# Refining an antibody against nucleoside 2-deoxyribosyltransferase

The site on nucleoside 2-deoxyribosyltransferase considered here poses a mixed chemical problem. Arginine, lysine and glutamate side chains lie close to tyrosines and aliphatic patches, spread over helices, strands and loops. An antibody has to cover the nonpolar surface while leaving nearby charges either paired or exposed to water.

Target sequence: MNNNLIYICSPYRGEVERNLEYARELTRLALDNSFVPITPHLYLTQVVNDEDRRERERGMSAGKELLQHCKYILIGSRYGLSEGMLEEIKLAMQYEKIELAPSKDGKLIVVYGGQQE

Starting antibody Fv: VH: DVQLQESGPSLVKPSQTLSLTCSVTGDSISSFFWSWIRKFPGNRLEYMGYVDDFGITHYNPSLKSRISITRDTSKNQYYLDLNSVTTEDTATYYCANLDLDYWGQGTLVTVSA VL: DIVLTQSPATLSVTPGNSVSLSCRASQSIYARLHWYQQKSHESPRLLIKYSSNRESGIPSRFRGRGRGTRFRLSINSVETEDFGMYFCQQSFQEPPTFGGGTKLEIK

Predicted structure:
Amino acid sequence: MNNNLIYICSPYRGEVERNLEYARELTRLALDNSFVPITPHLYLTQVVNDEDRRERERGMSAGKELLQHCKYILIGSRYGLSEGMLEEIKLAMQYEKIELAPSKDGKLIVVYGGQQE
Amino acid sequence: DVQLQESGPSLVKPSQTLSLTCSVTGDSISSFFWSWIRKFPGNRLEYMGYVDDFGITHYNPSLKSRISITRDTSKNQYYLDLNSVTTEDTATYYCANLDLDYWGQGTLVTVSA
Amino acid sequence: DIVLTQSPATLSVTPGNSVSLSCRASQSIYARLHWYQQKSHESPRLLIKYSSNRESGIPSRFRGRGRGTRFRLSINSVETEDFGMYFCQQSFQEPPTFGGGTKLEIK
């Protein structure tokens, strides 16, 4: 079975309502492009208090474990790259994940992974 | 097809506020993020800032206390206000979407006594 | 701010020959580097996104490559319509920043 697990990397903190809407949009985009999206900040944030340092660290650690199991990462940079996103991006590069980005026509473009040097 | 057009004065005196309008046709401004960029004499480009689809603004820190970007969705326009200008603000000003694949024609603004 | 250094400042070429333009970032920006062309009296035009992804309608003679801090734009068999300014731009860290440009001119 060719499951295309893709980690959805986008902001949560700050403008939470806006950021959750964006995360849902990216998740749907991945589904529409035949990927299996993993979007921890859509569900982990429902069960951890992000304002509690210990709980936030547990949630972020769980997300990083999920990232390790994904072949792909979709980086949604519409609202910039948050500190948490930069940490996930560094790990994704260390794990040699294939990076995708949204395009305007409801598709995904390859940013890294199979590109010429 | 999306088109952008800058409008406003071509001459502004030092210490005044530079005010520009970007008129957008071919799509609603609520569907995109809208930016201001300027090009100085000598071909240096500076990204000034943008307003997102929720109306939240993001400014270049170098301009933080002087810049304001606003929008009027009913007129399909967004605006640049740059306060307390000096001759160093003389540039061609562009409006563009965030991805910078749609640009206005640019308008030269000269700051001179 | 992330500084982008473009070289050379001016590149003179006879049409039909190939060229390579350089952009170097002051820190890693991974693949978040984009290329623009600006001809006289025109607005900038996006050529390449994410280091190597050509925009729709851009001729295949334009090719981008690089990752991290070193990036190149190649133009194979330069045509007369290719003369003008070329800028690189990073989208990794706010504020987005541009390189100083390379002027491509007829030899």
């Amino acid at each position: 079975m060719n499951n295309n697990l893709i980690y959805i990397c986008s902001p949560y903190r700050g403008e939470v309502e806006r950021n959750l809407e964006y995360a849902r949009e990216l998740t749907r985009l991945a589904l529409d492009n035949s990927f299996v999206p993993i979007t921890p900040h859509l569900y982990l944030t429902q069960v951890v208090n992000d304002e509690d340092r210990r709980e936030r660290e547990r949630g972020m650690s769980a997300g990083k474990e999920l990232l390790q199991h994904c072949k792909y990462i979709l980086i949604g940079s519409r609202y910039g790259l948050s500190e948490g996103m930069l940490e996930e991006i560094k790990l994704a590069m260390q794990y040699e994940k294939i990076e995708l980005a949204p395009s305007k026509d409801g598709k995904l473009i390859v940013v890294y992974g199979g590109q010429q040097e | 097809d999306v088109q952008l057009q800058e409008s406003g004065p071509s001459l502004v005196k030092p210490s005044q506020t530079l005010s520009l309008t970007c008129s957008v046709t071919g799509d609603s401004i609520s569907s995109f993020f809208w930016s201001w960029i300027r090009k100085f004499p000598g071909n240096r480009l500076e990204y000034m800032g943008y307003v997102d689809d929720f109306g939240i603004t993001h400014y270049n820190p170098s301009l933080k206390s002087r810049i304001s970007i606003t929008r009027d969705t009913s007129k399909n326009q967004y605006y640049l206000d740059l306060n307390s200008v000096t001759t160093e603000d003389t540039a061609t000003y562009y409006c563009a979407n965030l991805d910078l694949d749609y640009w206005g024609q640019g308008t030269l603004v000269t700051v001179s006594a | 701010d992330i500084v982008l250094t473009q070289s050379p400042a001016t590149l003179s070429v006879t049409p039909g020959n190939s060229v390579s333009l350089s952009c170097r970032a002051s820190q890693s920006i991974y693949a978040r580097l984009h290329w623009y062309q600006q001809k006289s009296h025109e607005s900038p035009r996006l050529l390449i996104k994410y280091s190597s992804n050509r925009e729709s309608g851009i001729p295949s003679r334009f090719r981008g490559r690089g990752r991290g801090t070193r990036f190149r734009l190649s133009i194979n068999s330069v045509e007369t319509e290719d003369f003008g300014m070329y800028f690189c731009q990073q989208s990794f860290q706010e504020p987005p920043t541009f390189g100083g440009g390379t002027k491509l001119e007829i030899k």

Residues are numbered sequentially along each chain, not by an antibody numbering scheme. Every structure and binding effect described here is computed rather than measured.

In the starting model, the heavy chain faces target E15, R18, R78, Y79 and K104. The light chain covers nonpolar target residues such as L81, L86, M93, I109 and V111, and light-chain R32 pairs with target E99. Each variant is built on, and compared with, the best design so far, called the template.

## 1. Heavy-chain I56E + D101L

Heavy-chain I56E + D101L gives a large predicted loss. In the template, I56 in CDR-H2 rests against target E15, while D101 in CDR-H3 forms a salt bridge with target K104. The first replacement puts an acid beside an acid, and the second takes away the lysine's partner. Either could be costly, but the variant has no reliable binding pose, and the two effects cannot be separated. The starting design remains the template.

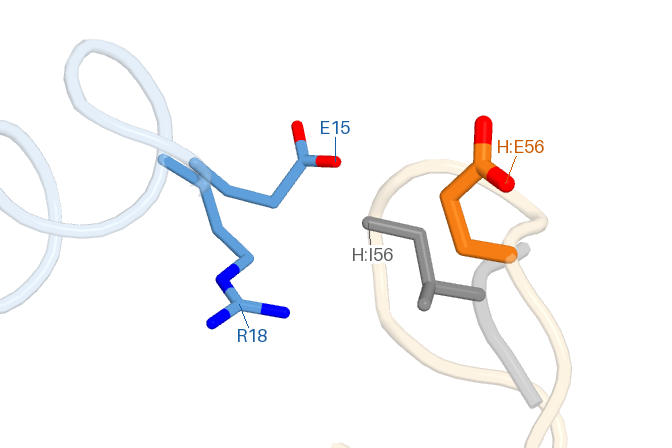
Heavy-chain I56E near target E15 and R18, with the old side chain in gray, the new one in orange and target residues in blue. Only one of the repeated predictions is pictured each time, with dashes for its possible hydrogen bonds; the discussion ignores those that don't recur across predictions.

## 2. Heavy-chain Y50Q + F54E + I56N

The variant with heavy-chain Y50Q + F54E + I56N ranks far lower. All three positions belong to CDR-H2, where Y50 grazes target R78 and Y79, F54 lies against target R18, and I56 meets target E15. A glutamate near an arginine looks attractive on paper, yet no dependable complex emerges. Long charged side chains also have nonpolar stems, and making this loop so polar may remove the surface they rest on. None of the replacements is kept.

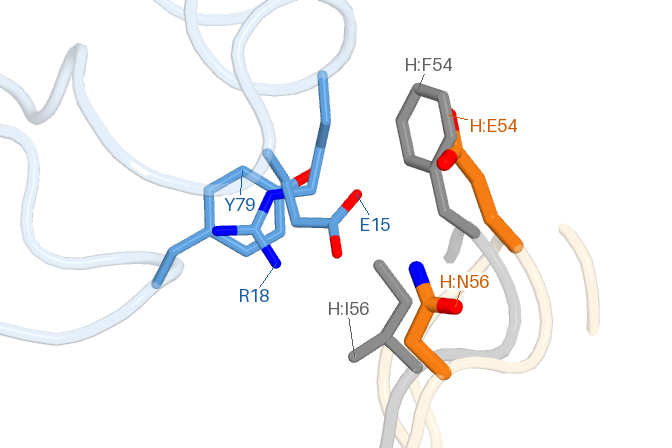
Heavy-chain F54E and I56N near target E15, R18 and Y79, with the variant superimposed on the template's pose.

## 3. Light-chain F92A

Light-chain F92A is predicted to weaken binding. The phenylalanine in CDR-L3 covers target L81 and L86, a natural match between an aromatic ring and aliphatic side chains. Alanine leaves only a methyl group, and the variant's placement becomes uncertain. In this template, nothing appears to make up for the missing ring, so F92 stays.

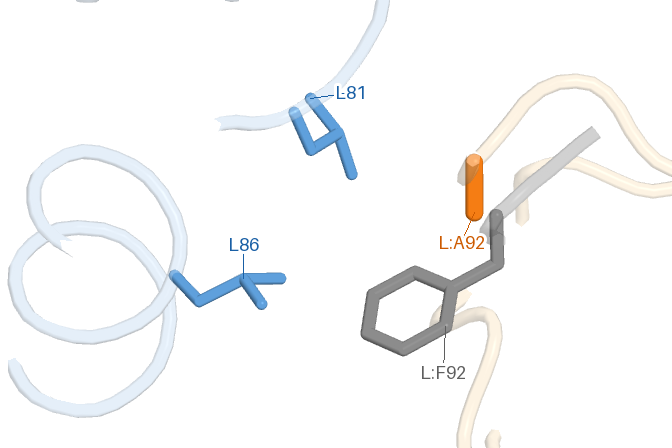
Light-chain F92A beside target L81 and L86.

## 4. Light-chain A31I

Light-chain A31I is predicted to be neutral. A31 in CDR-L1 only just reaches target V111, whereas isoleucine makes fuller contact with both V111 and Y112. Light-chain Y30 also gains contact with target I89 and a hydrogen bond to target E99, and heavy-chain L98 meets target R78.

Against this, light-chain Y50 loses target I109, and light-chain N53 loses its hydrogen bond to the backbone of target V110. The added bulk seems to trade one set of contacts for another, and the template is unchanged.

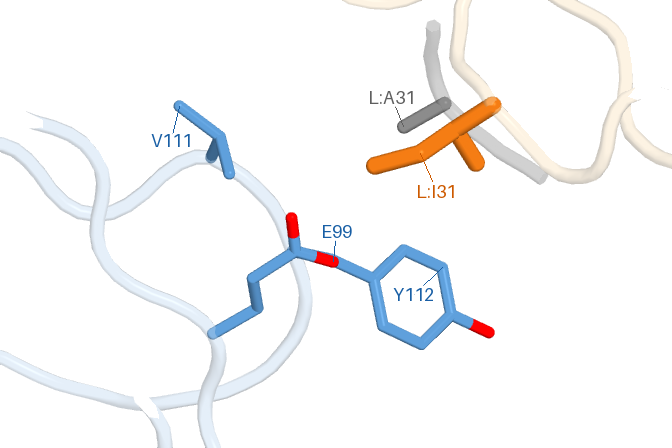
Light-chain A31I with target E99, V111 and Y112.

## 5. Light-chain S52L + N53A

Light-chain S52L + N53A is predicted to impair binding severely. Within CDR-L2, S52 has no lasting contact with the target, while N53 hydrogen-bonds to the backbone of target V110. Neither new side chain can form such a bond, and the model finds no convincing pose. However, variant 4 loses the same bond at no net cost, so the bond may not be the whole explanation, and the leucine could share the responsibility. Both replacements are dropped.

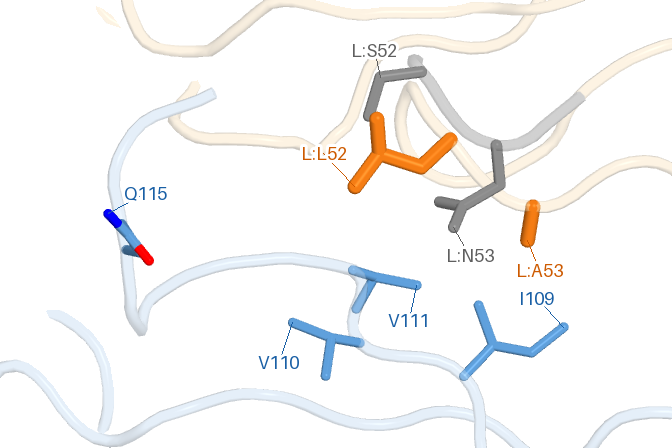
Light-chain S52L and N53A near target I109, V110, V111 and Q115.

## 6. Light-chain F92H

A large predicted loss follows light-chain F92H. Histidine keeps a flat ring where phenylalanine meets target L81 and L86, but its nitrogens need hydrogen-bonding partners that leucine side chains cannot supply. No trustworthy pose is obtained. Since the loss exceeds that of alanine, a polar ring may suit this patch even less than an empty space does. The template keeps F92.

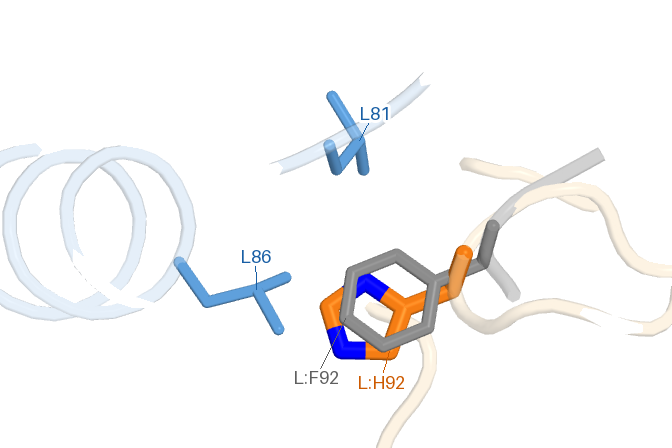
Light-chain F92H beside target L81 and L86.

## 7. Heavy-chain I56N

On its own, heavy-chain I56N ranks far lower than the template. Asparagine replaces the branched hydrocarbon next to target E15 with a shorter, polar group, and the complex can no longer be placed with confidence. This replacement alone is therefore enough for a loss of the kind seen in variant 2. Because asparagine is uncharged, the likely need at this position is for isoleucine's nonpolar shape, beyond simply avoiding repulsion. I56 is retained.

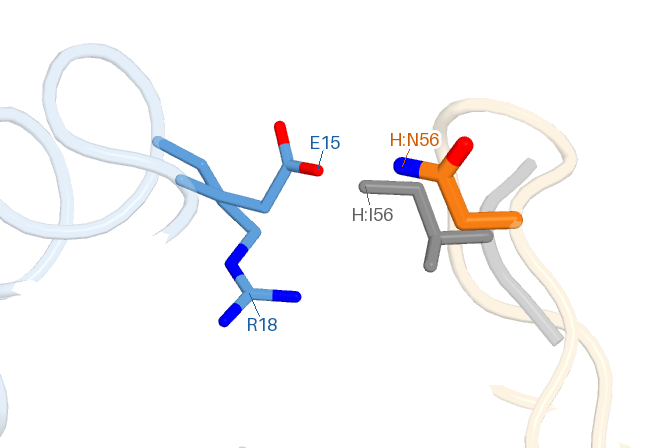
Heavy-chain I56N near target E15 and R18, with the variant superimposed on the template's pose.

## 8. Heavy-chain D99E with light-chain F92A + E94Q

Heavy-chain D99E with light-chain F92A + E94Q gives a large predicted gain. In CDR-H3, D99 has no persistent partner, but glutamate, one methylene longer, forms a salt bridge with target R78. Light-chain A92 gives up target L86, keeps contact with L81 and adds a backbone-to-backbone hydrogen bond with it. Light-chain E94 only brushes target G80, whereas the uncharged Q94 settles against target Y79.

The heavy chain adjusts as well. Its Y50 now engages target Y79, and its F54 extends to target E17 and E21. Meanwhile, its D52 and D53 lose their interactions with Y79, and its D101 loses the salt bridge to target K104.

F92A alone is predicted to be deleterious, so context matters: the small side chain may let the loop approach the target backbone only when the other replacements are present. No single replacement can take the credit, and all three enter the new template.

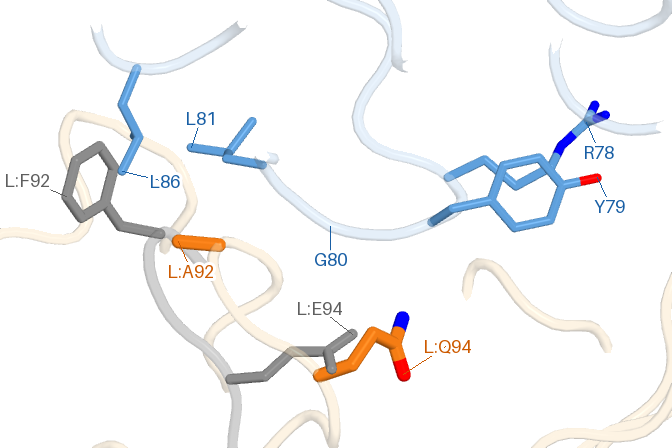
Light-chain F92A and E94Q with target R78, Y79, G80, L81 and L86.

## 9. Light-chain Y50F

Light-chain Y50F is predicted to be strongly deleterious. Only a hydroxyl group is removed, and the CDR-L2 ring still contacts target A101, I109 and V111. Yet the pose shifts. Heavy-chain F54 loses target E17, light-chain R32 loses its hydrogen bond to the backbone of target I75, and light-chain R67 loses target M93. The hydroxyl may help set the antibody's orientation, although the local contacts do not show how. Tyrosine stays in the template.

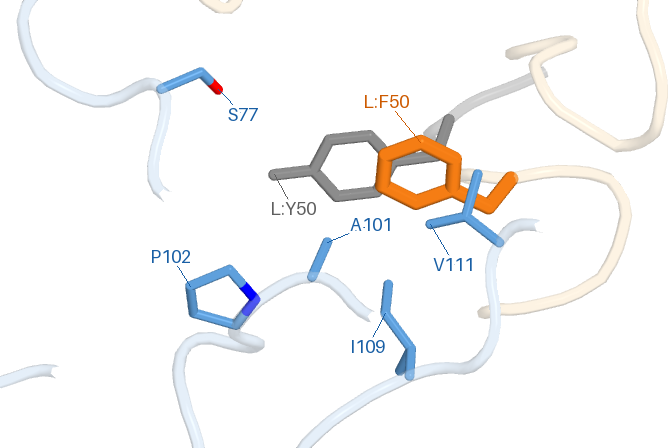
Light-chain Y50F among target S77, A101, P102, I109 and V111.

## 10. Light-chain R54H + Q94F

With light-chain R54H + Q94F, the design ranks far lower. In the template, R54 in CDR-L2 forms a salt bridge with target E117, and Q94 in CDR-L3 lies against target Y79. Histidine is shorter than arginine and mostly uncharged, while phenylalanine is bulkier and stiffer than glutamine. Lost charge pairing or crowding could each contribute, but without a reliable pose the cause remains open. Neither replacement is carried forward.

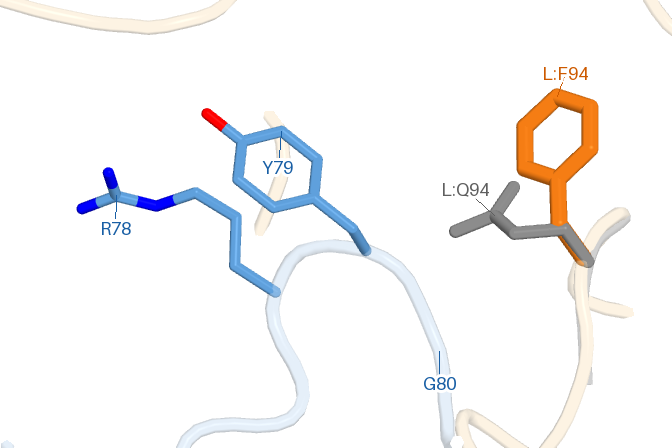
Light-chain Q94F near target R78, Y79 and G80, with the variant superimposed on the template's pose.

## 11. Light-chain S52R + E55D

Light-chain S52R + E55D is predicted to strengthen binding. Where serine makes no regular contact, arginine reaches the backbone of target V111 and donates a hydrogen bond. At position 55, the shorter aspartate preserves the salt bridge that glutamate makes with target K104. The new bond to a target strand is a plausible source of the gain, but the two CDR-L2 replacements are not tested separately. Both join the template.

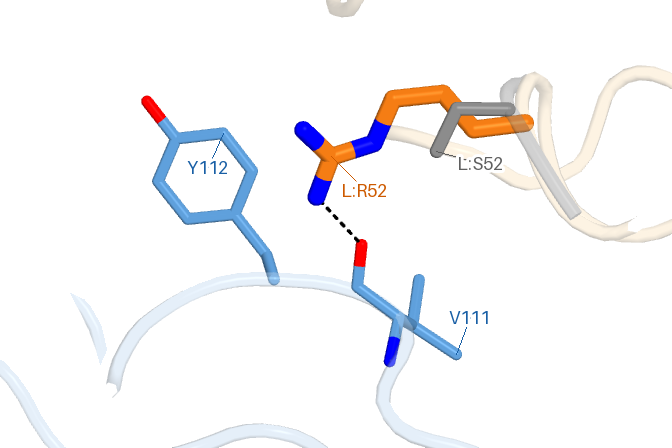
Light-chain S52R beside target V111 and Y112.

## 12. Light-chain Y30F + Q94E

Light-chain Y30F + Q94E results in a predicted loss. Y30 in CDR-L1 covers target L81, L86, I89 and M93, and phenylalanine keeps these contacts while adding K90. Position 94 returns to its original glutamate and still meets target Y79. The contacts thus offer no clear explanation. Losing the hydroxyl or placing a charge against the target's ring may carry a cost, and the template keeps Y30 and Q94.

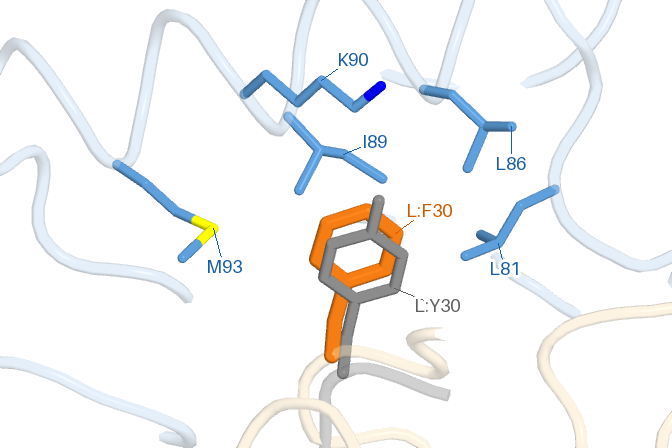
Light-chain Y30F against target L81, L86, I89, K90 and M93.

## 13. Heavy-chain F33D

Heavy-chain F33D is predicted to be beneficial. F33 in CDR-H1 lies against target R78 and Y79. Aspartate gives up the R78 contact but stays against Y79 and hydrogen-bonds to it. Elsewhere in the heavy chain, E99 fits more closely against target R78, D52 against target R18, and H58 against target E15, while Y102 loses touch with target K104.

A small hydrogen-bond acceptor seems to suit this spot better than a bulky ring, perhaps also because it leaves room for its neighbors to settle. This variant becomes the template.

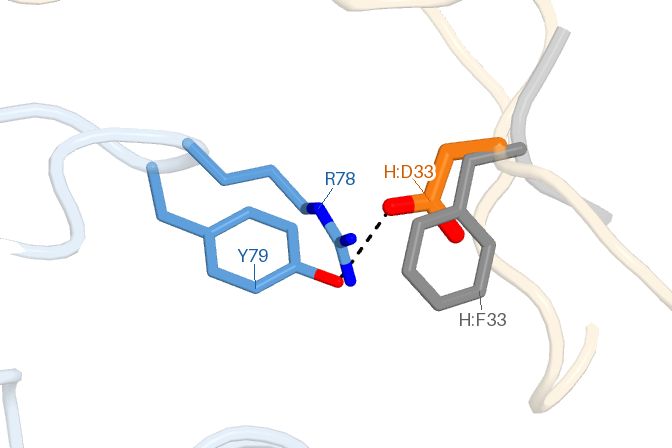
Heavy-chain F33D with target R78 and Y79.

## 14. Light-chain Y50K

Light-chain Y50K brings a large predicted loss. Tyrosine spans target A101, I109 and V111, but lysine reaches only A101, and light-chain Q94 also loses its contact with target Y79. A flexible, charged chain is probably a poor cover for this nonpolar strand surface. Since phenylalanine also ranks far lower here, the position appears to need both the ring and its hydroxyl. Y50 remains.

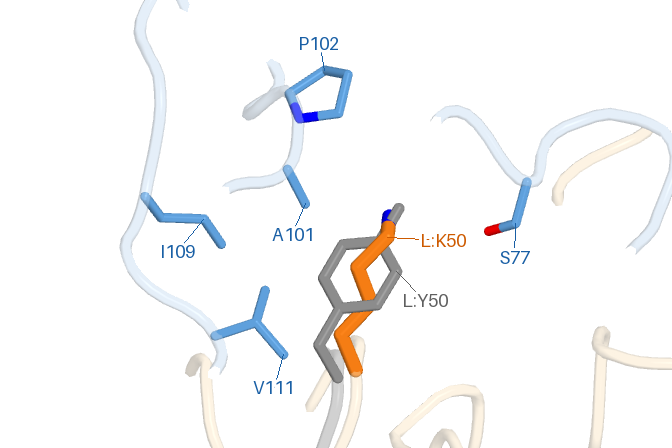
Light-chain Y50K among target S77, A101, P102, I109 and V111.

## 15. Light-chain N53K

Light-chain N53K leaves predicted binding essentially unchanged. In the current template, N53 rests against target I109, and lysine does the same. Its charged tip gains no partner and can presumably stay in water. The position tolerates this replacement without benefiting, so asparagine is kept.

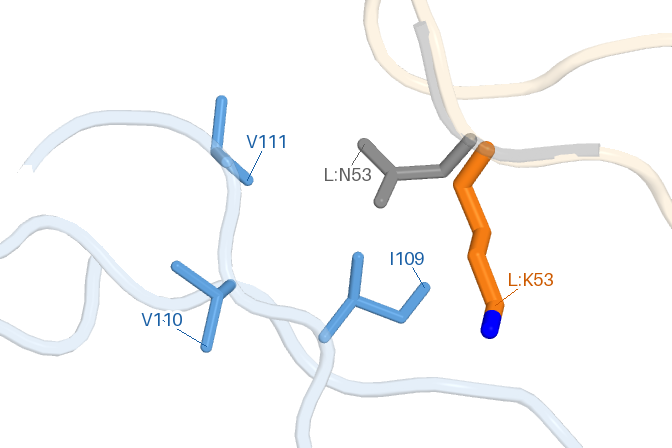
Light-chain N53K near target I109, V110 and V111.

## The final design

The best design overall is variant 13, which carries heavy-chain F33D + D99E and light-chain S52R + E55D + F92A + E94Q. It ranks far higher than the starting antibody, and its interface is predicted with confidence.

Final antibody Fv: VH: DVQLQESGPSLVKPSQTLSLTCSVTGDSISSFDWSWIRKFPGNRLEYMGYVDDFGITHYNPSLKSRISITRDTSKNQYYLDLNSVTTEDTATYYCANLELDYWGQGTLVTVSA VL: DIVLTQSPATLSVTPGNSVSLSCRASQSIYARLHWYQQKSHESPRLLIKYSRNRDSGIPSRFRGRGRGTRFRLSINSVETEDFGMYFCQQSAQQPPTFGGGTKLEIK

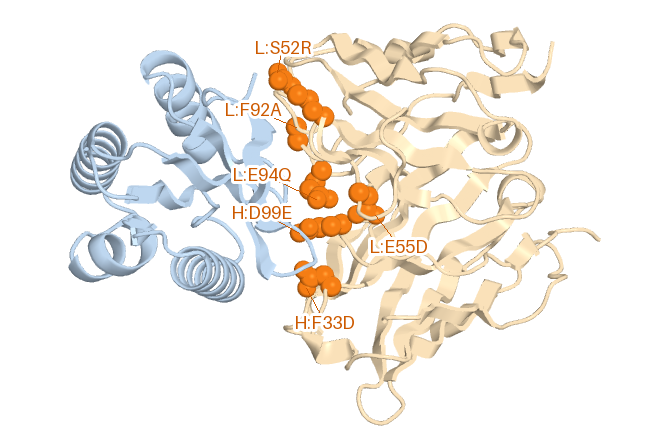
The whole final complex, with the target in pale blue, the antibody in pale orange and side chains that differ from the start as orange spheres.

## What this target wants from a binder

Around the target loop from R78 to L81, the predictions favor well-placed polar groups. Heavy-chain E99 pairs with R78, heavy-chain D33 hydrogen-bonds to Y79, and light-chain Q94 and heavy-chain Y50 also lie against Y79. Light-chain A92 bonds to the backbone of L81, but is favored only together with heavy-chain E99 and light-chain Q94.

On the nonpolar patches, the favored design keeps its tyrosines. Light-chain Y50 covers target A101, I109 and V111, and light-chain Y30 covers target L81, L86, I89 and M93. Near target E15, E17, R18 and E21, it retains nonpolar heavy-chain I56 and F54 despite the surrounding charge.

Charge pairs complete the modelled interface, with light-chain R32 and R67 meeting target E99, and light-chain D55 meeting target K104. Light-chain R52 is favored alongside D55, though its hydrogen bond to target V111 is not among the contacts of the final model.

The predictions argue against a polar residue at heavy-chain 56, histidine at light-chain 92, and either phenylalanine or lysine at light-chain 50. Isoleucine at light-chain 31 and lysine at light-chain 53 are tolerated but bring no predicted gain.